An antibody Fv against a Macrococcus NUDIX domain-containing protein

The starting design is an antibody Fv that sits on loops and strands of a NUDIX domain-containing protein from Macrococcus, mostly through its heavy chain.

Target sequence: MIWNGVSAIVIKNSKLLIVKSKSENKWSIPTGGIEAGESKEEALVREVHEETGYKVNIIRHVKQMKKKVKEYDVTVDYFYCNIIGGQLEIIDPDNEIAQVKWIEKDEYNKLNWLYPEDKEMIFNYL

Starting design: VH: QVQLVQSGAEVKKPGASVKVSCKAFGYRFTTKLLHWVRQAPGQGLEWVGWINPQDGITRYAQKFQGRVTMTRDTSISTAYMELSRLRSDDTAVYYCARAMSPFIGAFASWGQGTMVTVSS VL: DIQMTQSPSSVSASVGDRVTIACQASQYVSIYLNWYQQRPGKAPQLLIYKTSNRYSGVPSRFSGSGSGTDFTLTINSLQPEDFATYYCQQDDSLPITFGGGTKLEIK

All structures and changes in binding described here are computed, not measured. Numbering is sequential along each chain and follows no antibody scheme.

In CDR-H3, heavy-chain Phe103 rests against target Trp3, Val69, Tyr72 and Val74, with heavy-chain Pro102 also on Trp3. Heavy-chain Arg28 forms salt bridges with target Glu35 and Glu50, and heavy-chain Lys32 and Arg98 with target Glu96. Light-chain Tyr32 and Asp91 meet target Lys70, while light-chain Tyr49 lies against target Glu24. Each variant is made from the parent, meaning the best design so far, and compared with it.

Assuming the binder acquires heavy-chain T31S + G105D and light-chain Y32W, the complex is predicted to be more stable. Heavy-chain Gly105 hardly reaches target Lys70, whereas aspartate forms a salt bridge with it. The larger ring of light-chain Trp32 keeps the Lys70 contact and extends to target Val69. Heavy-chain Ser31 gives up threonine's hydrogen bond and packing with target Asp94. The gains around Lys70 plausibly outweigh that loss, though no mutation is isolated. This variant becomes the parent.

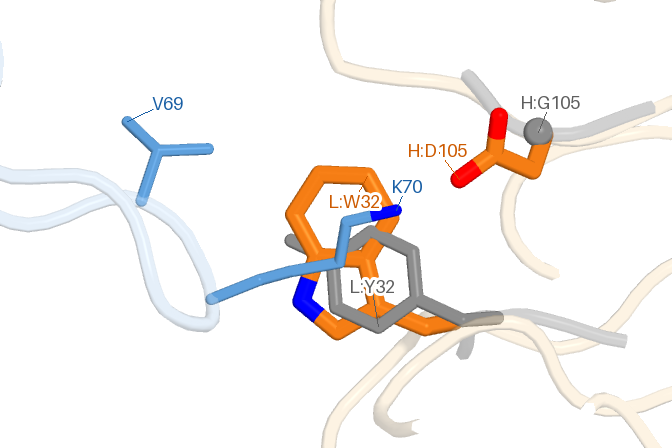
Light-chain Y32W and heavy-chain G105D beside target Val69 and Lys70, with old side chains gray, new ones orange and target residues blue. The close-ups each come from a single predicted structure, whose polar contacts are dashed; some don't hold up in repeat predictions, and the text doesn't count them.

The predicted outcome of heavy-chain F103I and light-chain Y49N for engagement of the target is essentially no change. Heavy-chain Ile103 keeps target Trp3, Tyr72 and the backbone hydrogen bond to Lys70, but loses Val69 and Val74. Light-chain Asn49 trades packing against target Glu24 for a hydrogen bond to the Ser23 backbone, while light-chain Lys50 and Asn53 pick up Glu24. Either both mutations are tolerated or their effects cancel. The parent stays.

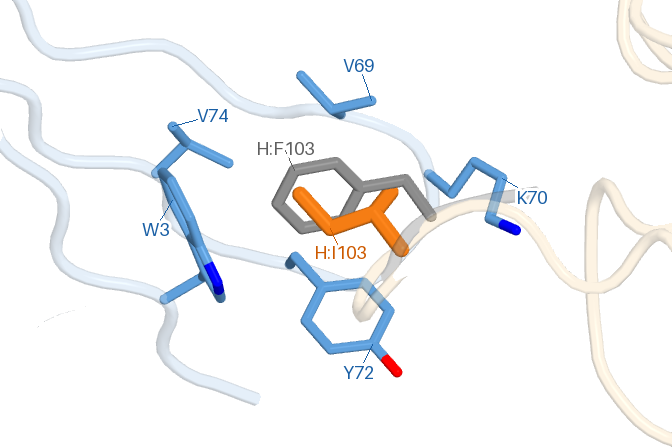
Heavy-chain F103I among target Trp3, Val69, Lys70, Tyr72 and Val74.

Put simply, heavy-chain K32L and light-chain L94T are expected to make the binder stick more tightly. Light-chain Leu94 only grazes target Glu71, but threonine, whose hydroxyl suits an acidic partner, hydrogen-bonds to it through both backbone and side chain. Light-chain Ser93 also settles against Glu71, and heavy-chain Asp105 gains a hydrogen bond to target Tyr72. These gains appear to outweigh the loss of heavy-chain Lys32's salt bridge with target Glu96, which leucine replaces with no lasting contact, and of heavy-chain Phe103's contact with target Val69. This variant is the new parent.

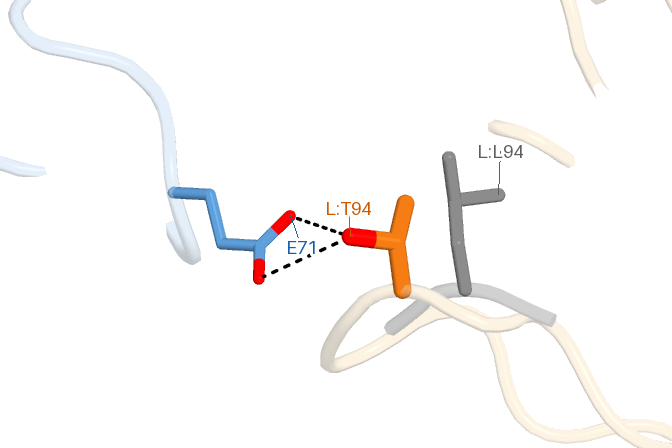
Light-chain L94T beside target Glu71.

Judged against the parent, the variant with heavy-chain Q54E + D105G and light-chain D92L has a looser predicted hold. Heavy-chain Glu54 exchanges contact with target Glu35 for a hydrogen bond to the Ala36 backbone, and light-chain Leu92 leans on target Lys70. However, heavy-chain Gly105 loses the links to target Lys70 and Tyr72, and light-chain Thr94 loses its side-chain bond to target Glu71. The new contacts probably cannot replace this polar network.

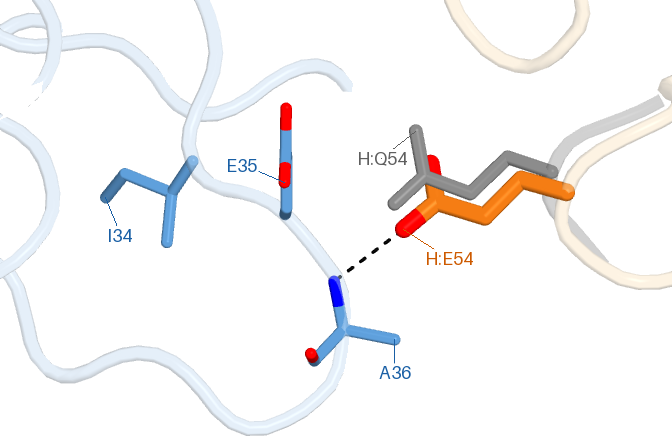
Heavy-chain Q54E near target Ile34, Glu35 and Ala36.

When light-chain N53D + T94L is compared with the parent, its computed binding is far worse. Light-chain Asp53 gains a salt bridge with target Lys26 but brings negative charge close to target Glu24. Light-chain Leu94 keeps only the backbone bond to target Glu71, and neighboring Ser93 loses its contact there. Repulsion and the missing hydroxyl may both contribute.

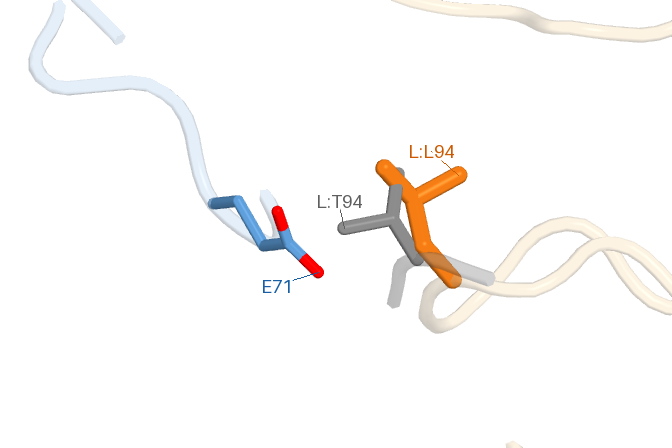
Light-chain T94L beside target Glu71.

Within the binder, heavy-chain P102F and light-chain T94L decrease predicted affinity. Heavy-chain Phe102 reaches target Tyr72 as well as Trp3, but heavy-chain Asp105 loses its hydrogen bond to that tyrosine. Light-chain Leu94 has no lasting contact in place of threonine's bonds to target Glu71. Extra aromatic packing seems a poor exchange for these hydrogen bonds.

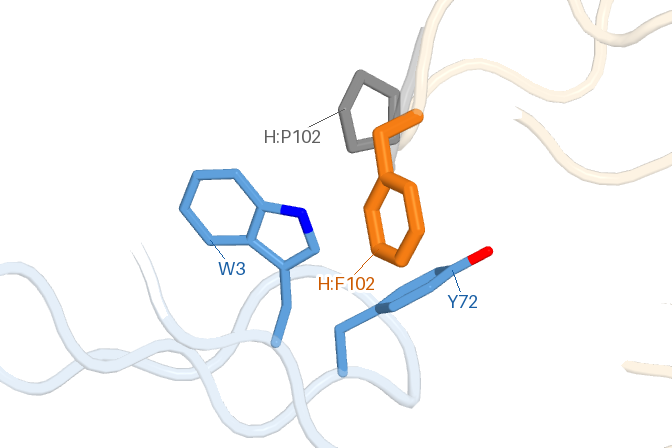
Heavy-chain P102F with target Trp3 and Tyr72.

Assuming the binder acquires heavy-chain P102F + D105L, the modelled complex is less stable. Phenylalanine again spans target Trp3 and Tyr72, while leucine cannot reproduce aspartate's salt bridge to target Lys70 or hydrogen bond to Tyr72. Light-chain Ser93 and Thr94 also release target Glu71, suggesting that the two chains' contacts along this loop depend on each other.

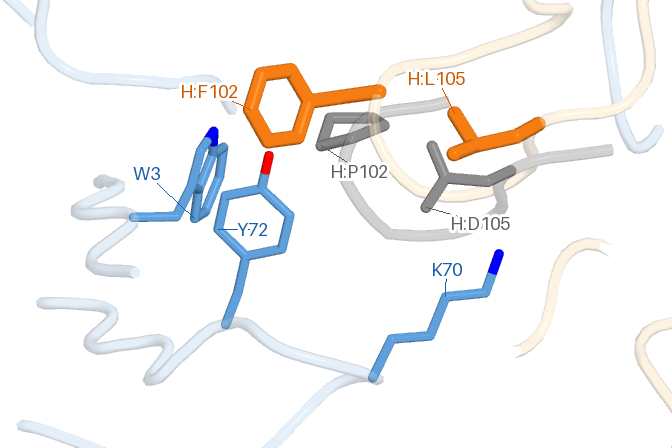
Heavy-chain P102F + D105L with target Trp3, Lys70 and Tyr72.

The predicted outcome of heavy-chain M100L + P102F is a loss of binding. Heavy-chain Met100 touches target Ser23 and Glu24, whereas leucine keeps only Ser23. Heavy-chain Phe102 adds target Tyr72, but heavy-chain Asp105 loses its bond there, and light-chain Trp32 and Ser93 leave target Val69 and Glu71. Proline restricts the backbone, so replacing it may disturb a loop shape that positions these neighbors.

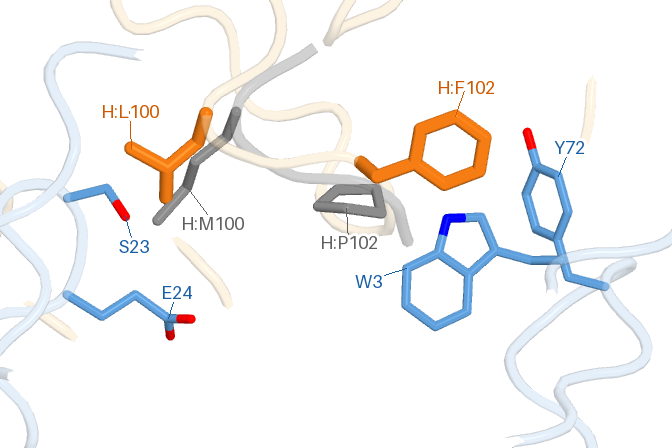
Heavy-chain M100L + P102F with target Trp3, Ser23, Glu24 and Tyr72.

Put simply, heavy-chain M100H + D105W and light-chain D92W are predicted to make the binder stick far less tightly. The variant cannot be placed reliably on the target, so its contacts offer no explanation. Replacing aspartates near target Lys70 with bulky rings removes a salt bridge and could crowd the site.

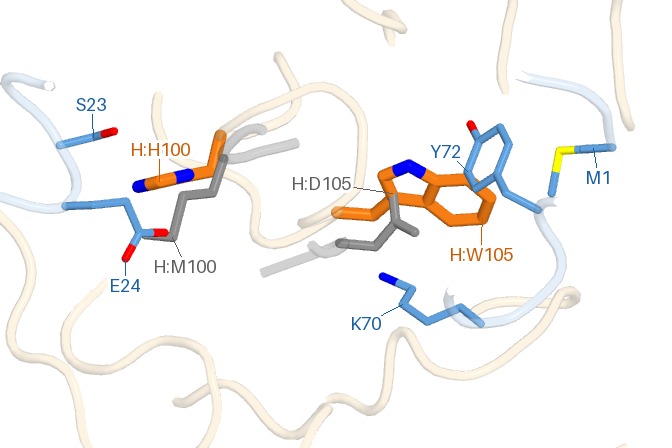
Heavy-chain M100H + D105W with target Met1, Ser23, Glu24, Lys70 and Tyr72.

Judged against the parent, the heavy-chain L33G + M100R variant's modelled hold is far looser. Arginine looks well matched locally, adding a hydrogen bond to target Ser23 and a salt bridge with Glu24 where methionine only packs. Yet glycine loses leucine's contact with target Met1, and heavy-chain Gly26 and Arg28 lose contacts along target Pro93 to Asn95. Glycine may loosen CDR-H1, although a cost from the arginine cannot be excluded.

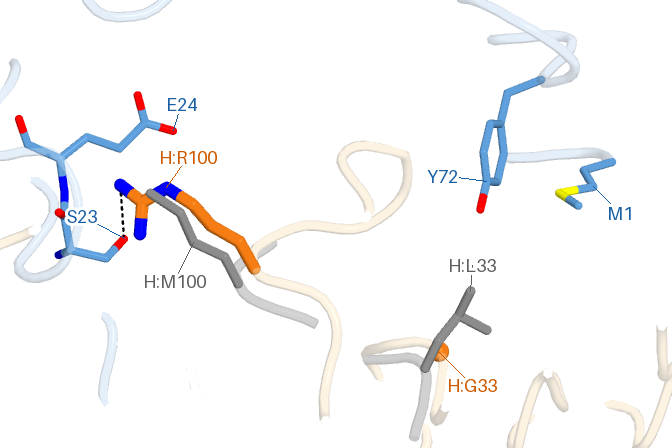
Heavy-chain L33G + M100R with target Met1, Ser23, Glu24 and Tyr72.

When heavy-chain P102F + D105S is set against the parent, its predicted binding is worse. Phenylalanine adds target Tyr72 as before. Serine is polar but short and uncharged, and it keeps neither of aspartate's bonds to target Lys70 and Tyr72. The light chain also loses packing against target Val69 and Glu71. Either mutation could be responsible.

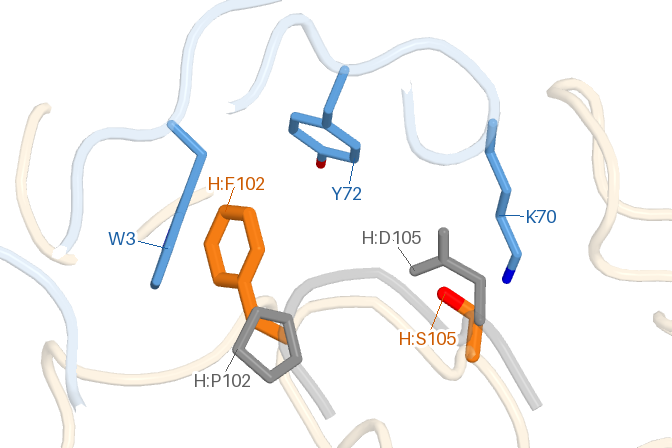
Heavy-chain P102F + D105S with target Trp3, Lys70 and Tyr72.

Within the binder, heavy-chain D105G and light-chain N53D + T94L lower the expected affinity. Glycine gives up the bonds to target Lys70 and Tyr72, leucine gives up those to target Glu71, and the new aspartate again meets both target Lys26 and Glu24. The drop is smaller than with the light-chain pair alone, which the contacts do not explain.

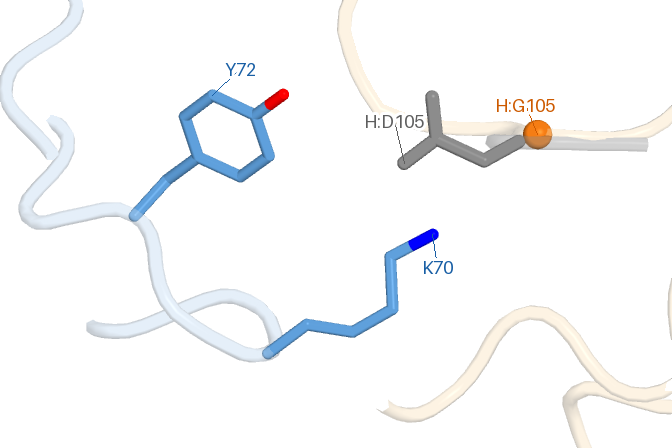
Heavy-chain D105G near target Lys70 and Tyr72.

Assuming the binder acquires heavy-chain Y27T and light-chain Y49F + S93P, the complex is expected to be less stable. Light-chain Phe49 lies against target Ser23 and Glu24 but lacks the hydroxyl that bonds to Glu24. Light-chain Pro93 largely withdraws from target Glu71, which now sits near the like charge of light-chain Asp92. Heavy-chain residue 27 makes little contact in either form, yet its neighbors lose a bond to target Asn95 and packing against Pro93. The cost may be spread over these sites.

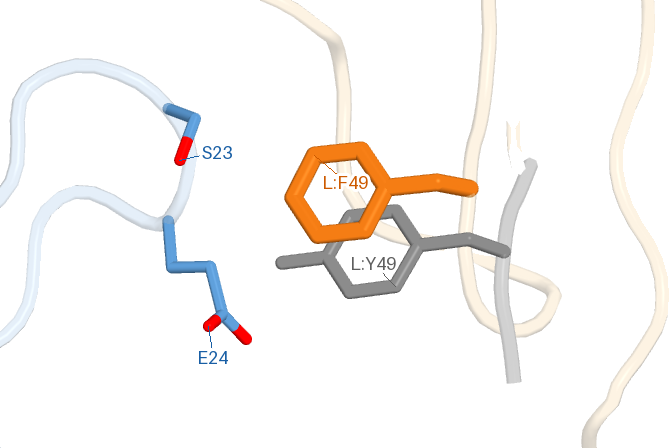
Light-chain Y49F beside target Ser23 and Glu24.

The computed outcome of heavy-chain P102W + I104Y and light-chain Y49H is a large loss of binding. No dependable arrangement of the complex emerges. In the parent, heavy-chain Pro102 meets target Trp3 and light-chain Tyr49 bonds to target Glu24. Larger rings may not fit in CDR-H3, but that is conjecture.

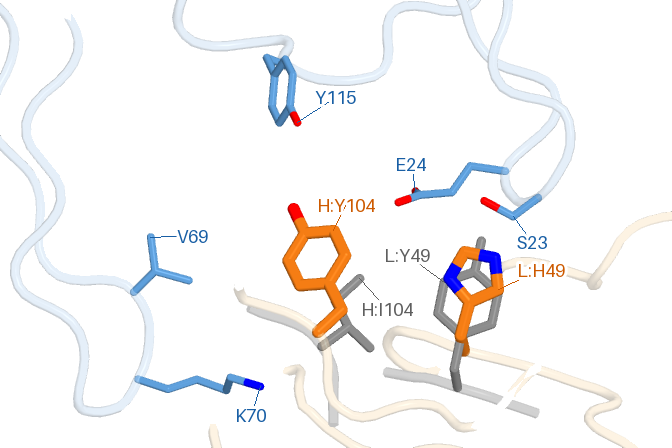
Light-chain Y49H and heavy-chain I104Y with target Ser23, Glu24, Val69, Lys70 and Tyr115.

Put simply, heavy-chain Y27Q + F103H and light-chain W32V make the binder stick far less tightly in the prediction. Its placement is again too uncertain to read contacts from. The more polar histidine may suit the hydrophobic patch of target Trp3, Tyr72 and Val74 poorly, and valine is probably too small to cover target Val69 and Lys70 as tryptophan does.

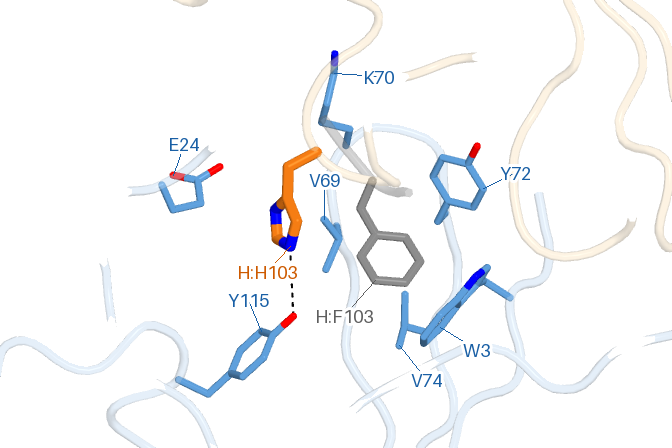
Heavy-chain F103H with target Trp3, Val69, Lys70, Tyr72 and Val74.

Judged against the parent, the heavy-chain A99S + S101T variant's predicted hold is firmer. Neither original residue has a lasting target contact. Heavy-chain Ser99 still has none, and Thr101 only brushes target Ser23 and Glu24, so their contacts do not explain the gain. An added hydroxyl and a branched side chain might steady CDR-H3. This variant becomes the parent.

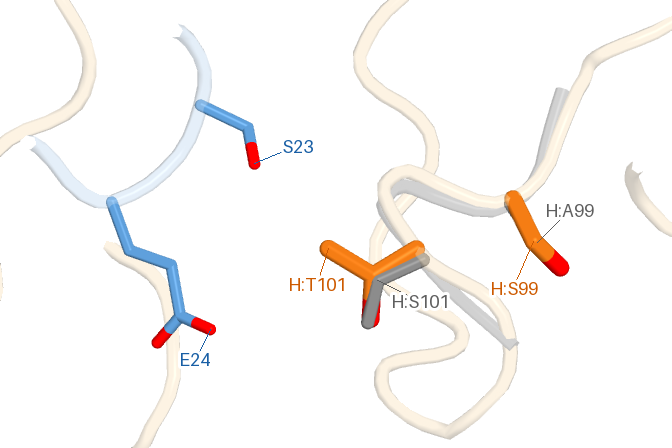
Heavy-chain A99S + S101T near target Ser23 and Glu24.

When the variant with heavy-chain Y27L and light-chain W32Y + S93D is compared with this parent, its computed binding is far worse. Light-chain Asp93 puts a negative charge beside target Glu71, where serine packs, and light-chain Thr94 loses its backbone bond there. Light-chain Tyr32 keeps target Lys70 but not Val69. Heavy-chain Leu27 remains peripheral, while adjacent Gly26 loses its bond to target Asn95. Repulsion at Glu71 is a likely contributor, and the parent stays.

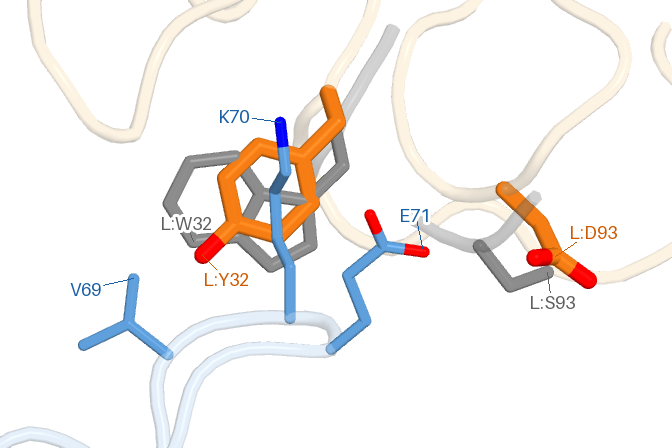
Light-chain W32Y + S93D with target Val69, Lys70 and Glu71.

The best design overall carries heavy-chain T31S + K32L + A99S + S101T + G105D and light-chain Y32W + L94T. It is predicted to bind far better than the start, with moderate confidence in the modelled interface.

Final design: VH: QVQLVQSGAEVKKPGASVKVSCKAFGYRFTSLLLHWVRQAPGQGLEWVGWINPQDGITRYAQKFQGRVTMTRDTSISTAYMELSRLRSDDTAVYYCARSMTPFIDAFASWGQGTMVTVSS VL: DIQMTQSPSSVSASVGDRVTIACQASQYVSIWLNWYQQRPGKAPQLLIYKTSNRYSGVPSRFSGSGSGTDFTLTINSLQPEDFATYYCQQDDSTPITFGGGTKLEIK

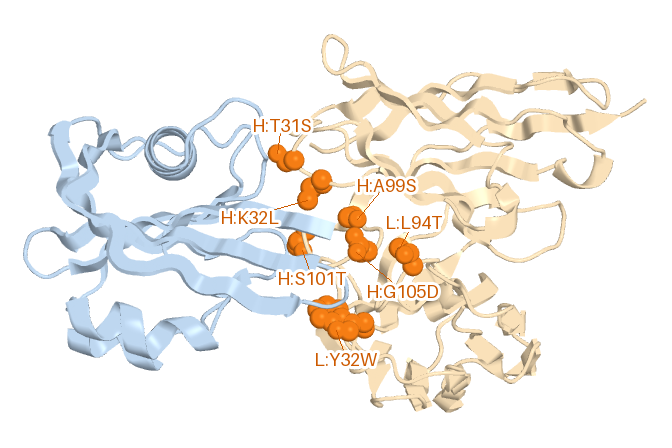
The whole final complex, with the target pale blue, the binder pale orange and side chains that differ from the start as orange spheres.

The predictions favor a binder that grips the target from Val69 to Tyr72 with both chains. Target Lys70 takes acidic partners at heavy-chain Asp105 and light-chain Asp91, with the broad ring of light-chain Trp32 covering it and Val69. Target Glu71 suits small hydroxyl residues at light-chain 93 and 94 and a positive charge at heavy-chain Arg59. The patch around target Trp3 favors compact heavy-chain Pro102 and a hydrophobic residue at 103, where phenylalanine is retained and isoleucine appears tolerable. Heavy-chain Arg28, never mutated here, pairs with target Glu35, Glu50 and Asp94, while heavy-chain Met100 and Ile104 and light-chain Tyr49 and Lys50 cover target Ser23 and Glu24. Heavy-chain Ser99 and Thr101 are favored together despite little direct contact.

The predictions disfavor new acidic residues near target Glu24 or Glu71, removal of the heavy-chain Asp105 charge or light-chain Thr94 hydroxyl, larger rings in CDR-H3, and variants that replace heavy-chain Tyr27 or Met100. Because every variant combines mutations, these preferences are inferred from recurring patterns. The most consistent is that an added contact does not improve predicted binding when the hold on target Lys70 or Glu71 weakens with it.